A binder for this site on the catalytic domain of human PARP12 had to accommodate two kinds of chemistry. The target offered a hydrophobic helix rich in leucine and isoleucine, and beside it loops that mixed aromatic rings with hydrogen-bonding groups. The starting design was a three-helix minibinder of 69 residues.

Target sequence: IPDYWDSSALPDPGFQKITLSSSSEEYQKVWNLFNRTLPFYFVQKIERVQNLALWEVYQWQKGQMQKQNGGKAVDERQLFHGTSAIFVDAICQQNFDWRVCGVHGTSYGKGSYFARDAAYSHHYSKSDTQTHTMFLARVLVGEFVRGNASFVRPPAKEGWSNAFYDSCVNSVSDPSIFVIFEKHQVYPEYVIQYTTSSKPSVTPSILLALGSLFS

Starting binder: SEKAQLDIVNAALIIAYDEEFGFTPALRKQMLDFLNKLKKRIEAGEDIQVMLPDFKSLERSMKAWSASN

Every structure described here, and every gain, loss or lack of change, was estimated by computation rather than measured. All mutations were made in the binder.

The first candidate carried E2Q/A11P in helix 1. Binder E2 had no lasting contact with the target, while A11 rested against target P39 and F40. The pair ranked worse than the starting design. Q2 stayed off the interface, P11 added target T37, and binder I14 lost target L38. Proline can disturb a helix, but its effect could not be separated from that of E2Q.

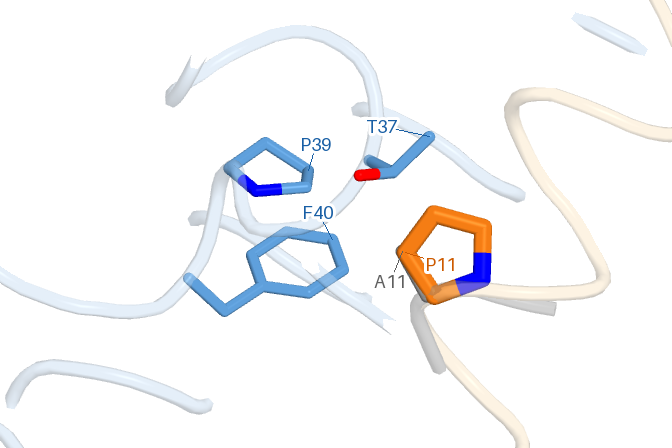
A11P beside target T37, P39 and F40, with the old side chain gray, the new one orange and target residues blue. In every panel, a dashed line is a polar contact in that particular model; the text follows the consensus of the predictions, so the two can differ.

A11F/E20Y changed the same alanine along with a loop glutamate that hydrogen-bonded to target H132 and T196. This candidate scored far below the start. F11 touched target F40 and I206 but left P39, and Y20 exchanged the glutamate's bonds for one to target Q130. Crowding at position 11, the altered polar contacts, or both may have been responsible.

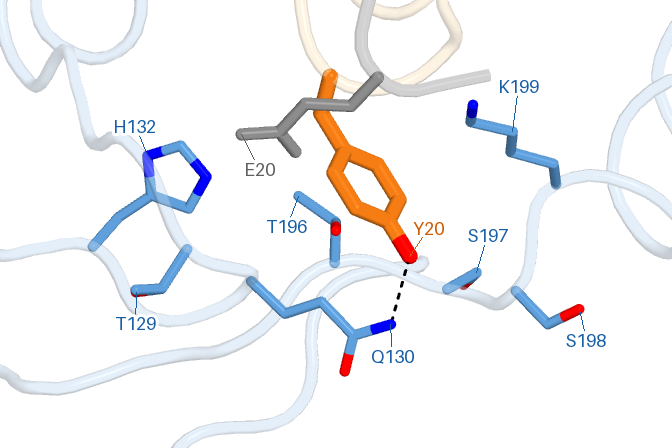
E20Y among target Q130, H132, T196 and their neighbors.

In helix 3, W65L/S66Q replaced a tryptophan that grazed target T203 and a serine that lay against it. The mutations were predicted to impair binding. L65 had no persistent partner, whereas Q66 kept T203 and formed a hydrogen bond to target S201. These contacts did not readily explain the decline.

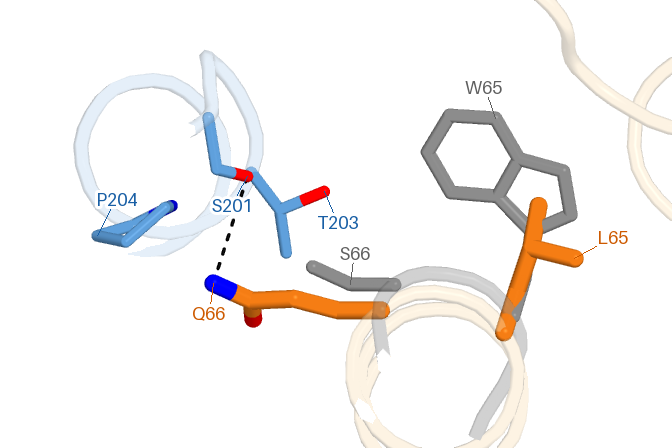
W65L and S66Q near target S201, T203 and P204.

D18I put a hydrocarbon side chain in place of the loop aspartate that hydrogen-bonded to target Y41. It ranked far worse, and the binder could no longer be placed reliably on the target. Isoleucine cannot accept a hydrogen bond from a tyrosine hydroxyl through its side chain, so the mutation probably removed a polar anchor.

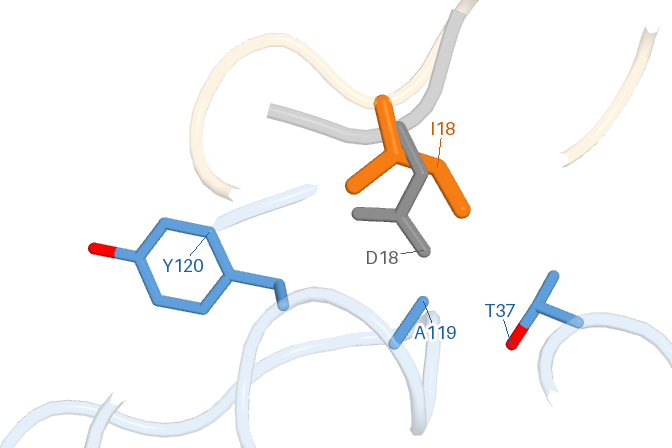
D18I, with the old binder overlaid on the new pose, near target T37, A119 and Y120.

I8F/I48Y made two isoleucines aromatic. Binder I8 lay across target A209, L210 and L213, and I48 also touched L213. Predicted binding was essentially unchanged, and the starting design was retained. F8 kept only A209 and Y48 still met L213, suggesting that these positions had room for rings but little use for them.

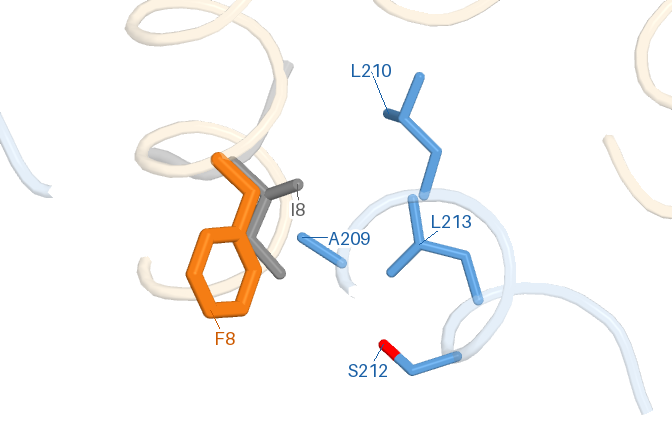
I8F alongside target A209, L210, S212 and L213.

A11K, tested alone, introduced a long, charged side chain where alanine met target P39 and F40. It was predicted to destabilize the complex severely. The lysine hydrogen-bonded to the backbone of target R36 and kept P39, but lost F40. Together with the phenylalanine candidate, this suggested that position 11 suited a compact, nonpolar residue.

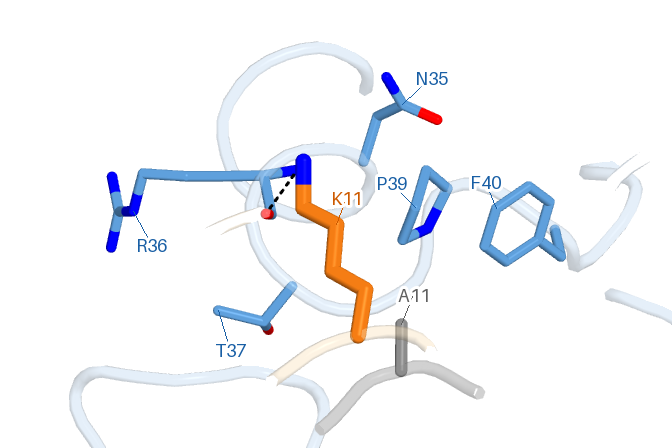
A11K with target R36, T37, P39 and F40.

Next came F21H/M62L. In the binder's loop, F21 contacted target T196 and V202, while M62 in helix 3 spanned target T203, I206 and L207. The result scored far below the starting design. H21 made a hydrogen bond to target Y41 and touched K199 and V202, but L62 retained only L207. The shorter, branched leucine may have covered the target helix poorly, or histidine may have been too polar for its site.

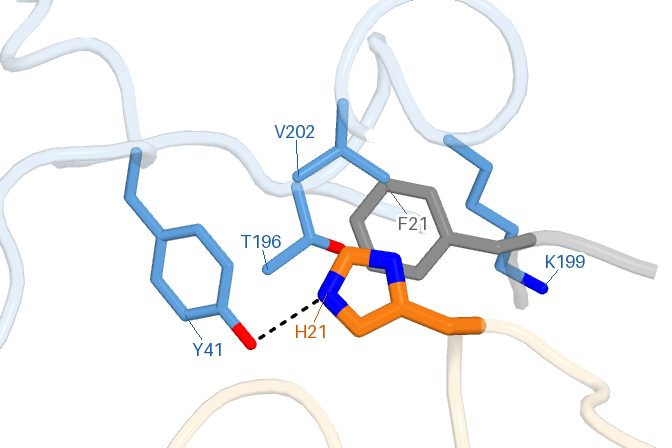
F21H amid target Y41, T196, K199 and V202.

F21L/E59W gave that phenylalanine an aliphatic replacement and also changed a glutamate lying against target L207. It ranked level with the start and was not kept. L21 preserved the contacts with target T196 and V202, and W59 stayed on L207. Hydrophobic character at position 21 thus seemed more important than an aromatic ring.

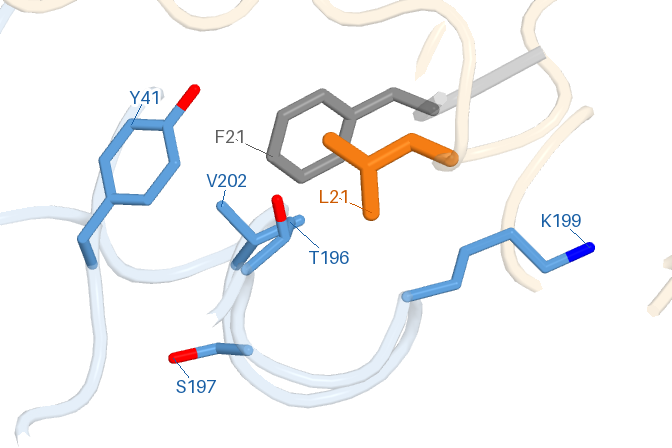
F21L near target Y41, T196 and V202.

A12V enlarged a helix 1 alanine that only just reached target F40, I206 and L210. The mutation was predicted to improve binding, and this became the best design so far. Valine sat firmly against all three residues. Its two extra methyl groups probably filled a hydrophobic gap between the target's loop and helix.

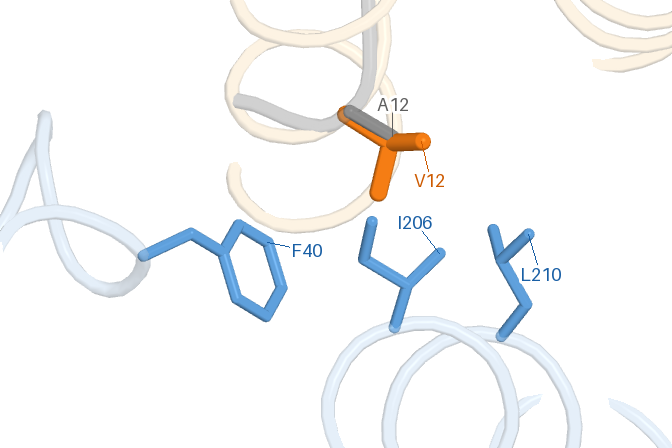
A12V facing target F40, I206 and L210.

On that background, I15V/L52K altered an isoleucine touching target F40, Y41 and I206 and a leucine touching target F214. The candidate scored above A12V alone, and both mutations were carried forward. V15 gave up Y41, while K52 kept F214 and hydrogen-bonded to the backbone of target S215. The binder's own L38 also reached F214. Lysine's methylene groups can lie on a ring while its amine finds a polar partner, which may have helped, although neither mutation was tested alone.

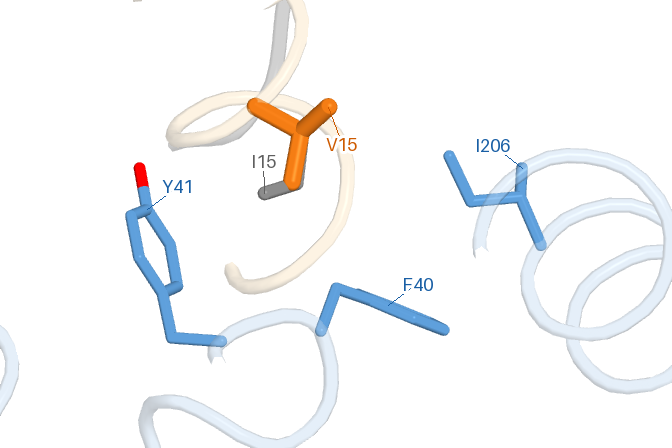
I15V next to target F40, Y41 and I206.

D18V/W65Y replaced the aspartate bonded to target Y41 and the tryptophan, which now leaned on target K199. It ranked far worse than the best design so far. V18 merely brushed target Y41 and T196, Y65 made no stable contact, and binder E20 lost its bonds to target Q130 and H132. The resemblance to D18I pointed to the missing aspartate, which may have positioned the whole loop.

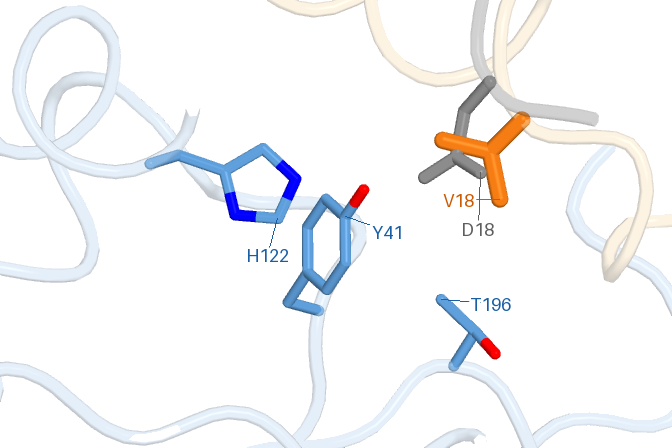
D18V beside target Y41, H122 and T196.

In I14V/E43K, the isoleucine had contacted target L38, Y41 and A119, whereas the helix 2 glutamate had no regular partner. This pair ranked slightly better and was adopted. V14 touched only Y41, and K43 remained off the interface, so the contacts offered no clear reason for the small gain.

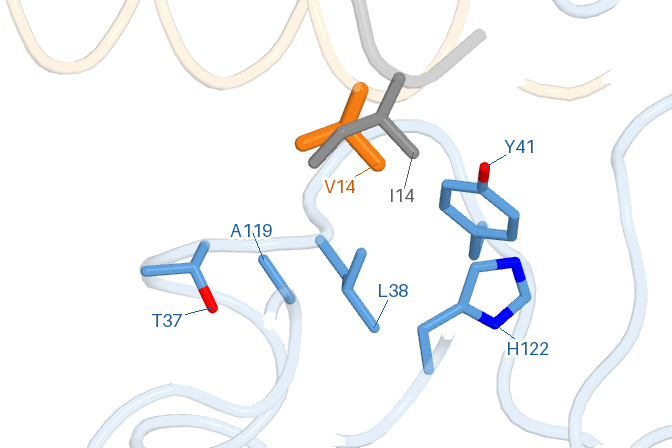
I14V among target L38, Y41, A119 and H122.

A11P/E20D revisited the alanine beside target P39 and F40 and shortened the glutamate that bonded to target H132 and touched T196. It scored about the same as the best design so far and was set aside. P11 again added target T37, while D20 kept the H132 bond and made another through its backbone to target Q130. Proline was apparently tolerable in this setting, and a shorter carboxylate could still reach the histidine.

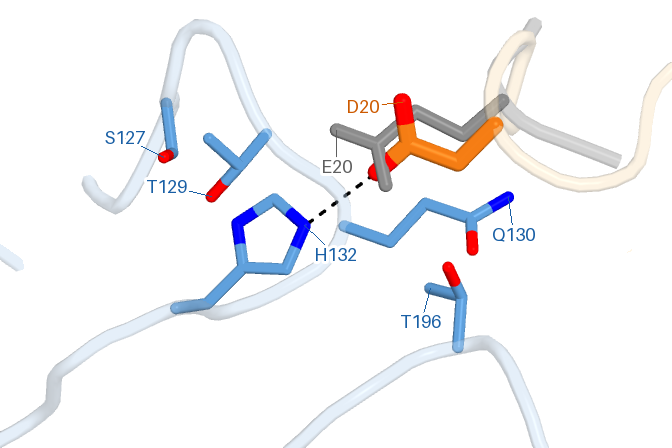
E20D with target Q130, H132 and T196.

I48Y/S66V changed the isoleucine on target L213 and the serine on target T203. The candidate probably ranked worse, though the difference was uncertain. Y48 added target F214 and a hydrogen bond to the L213 backbone, and V66 stayed on T203. Since Y48 had appeared in a neutral pair, losing the serine was a possible cause, but the contacts did not settle it.

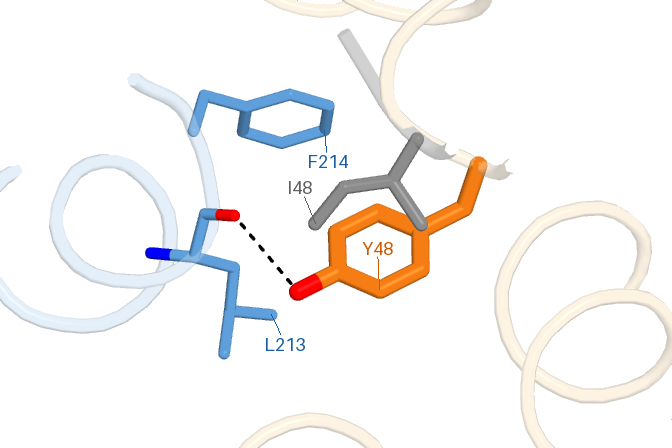
I48Y against target L213 and F214.

With I8E/K52Y, an acid replaced the isoleucine on target A209, L210 and L213, and a ring replaced the lysine engaging target F214 and S215. The ranking hardly moved, and neither was retained. E8 touched only A209, Y52 kept only F214, and binder Q49 lost its hydrogen bonds to the target backbone. The lost contacts seemed to contribute little, unless the mutations offset each other.

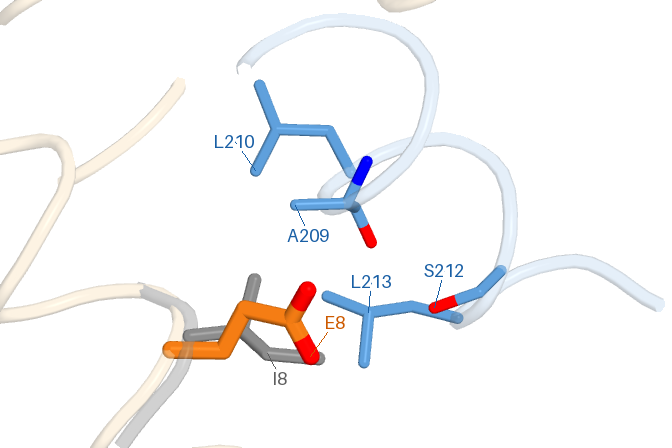
I8E near target A209, L210, S212 and L213.

K52L/S57D restored leucine in place of that same lysine and changed a serine with no consistent target contact. The predicted effect on binding was neutral, so the best design so far stood. L52 held target F214, D57 found no partner, and the bonds from binder positions 49 and 52 to the target backbone disappeared. This weakened the idea that the lysine's hydrogen bond explained the earlier gain from I15V/L52K.

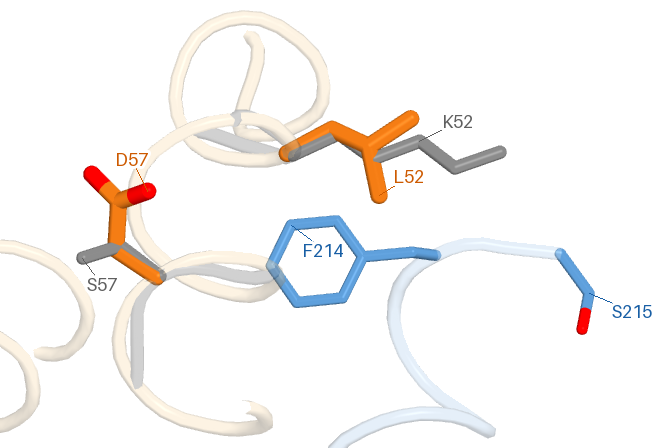
K52L and S57D shown with target F214 and S215.

W65E substituted a carboxylate for the indole resting on target K199. It was predicted neither to stabilize nor to destabilize the complex, and was not adopted. E65 formed a salt bridge with K199, while binder S66 lost target T203. The ion pair may only have repaid the cost of drawing its charges away from water.

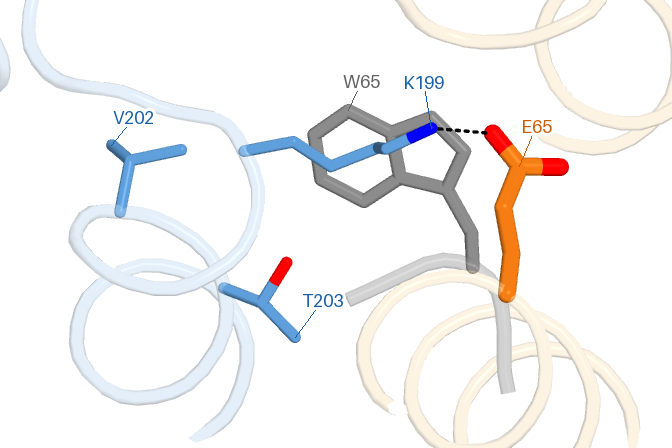
W65E beside target K199, V202 and T203.

Q49L removed an amide that hydrogen-bonded to the backbone of target L213 and S215, on a side chain that also touched F214. The candidate scored on a par with the best design so far, which stayed in place. L49 kept F214 without those bonds, again suggesting that polar contacts at this end of the target were dispensable.

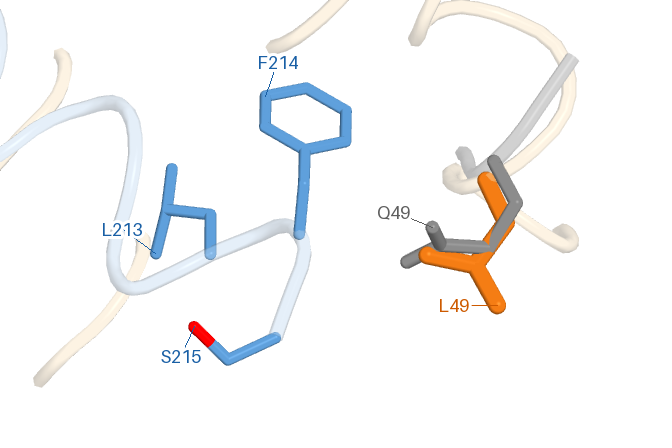
Q49L alongside target L213, F214 and S215.

F55G deleted a helix 3 side chain seated among target L207, L210, G211 and F214. Binding was predicted to be greatly impaired, and no dependable arrangement of the complex emerged. Glycine probably left a large hydrophobic cavity, and its flexibility may also have weakened the helix.

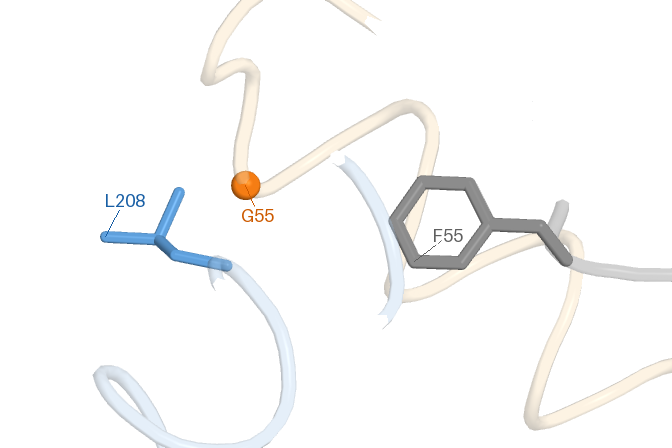
F55G, with the old binder overlaid on the new pose, near target L208.

The best design overall carried A12V/I14V/I15V/E43K/L52K. It ranked far better than the start, and its interface was predicted with confidence.

Final binder: SEKAQLDIVNAVLVVAYDEEFGFTPALRKQMLDFLNKLKKRIKAGEDIQVMKPDFKSLERSMKAWSASN

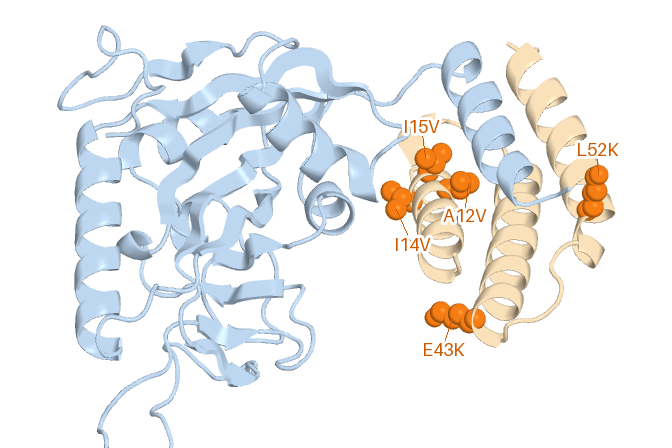
The final complex, with the target pale blue, the binder pale orange and side chains that differ from the start as orange spheres.

Taken together, the predictions favored a closely fitted hydrophobic face beside a polar loop. On that face, the binder did best with a large nonpolar residue, F55, against target L207, L210 and F214, and with V12 between target F40, I206 and L210. Position 11 favored a compact residue such as alanine, and valine sufficed at 14 and 15. M62 appeared worth keeping, although it was changed only in a pair. In the binder's loop, the predictions favored D18 bonded to target Y41, a carboxylate at 20 for target H132, and phenylalanine or leucine at 21.

The changes to avoid were hydrophobic replacements for D18, long or bulky residues at 11, and removal of the F55 side chain. Binder positions 8, 49, 52 and 59 tolerated quite different chemistry, and an added hydrogen bond or salt bridge at the edge gave no reliable benefit. The clearest predicted gain from a single mutation came from slightly enlarging a nonpolar side chain that had fallen just short of the target.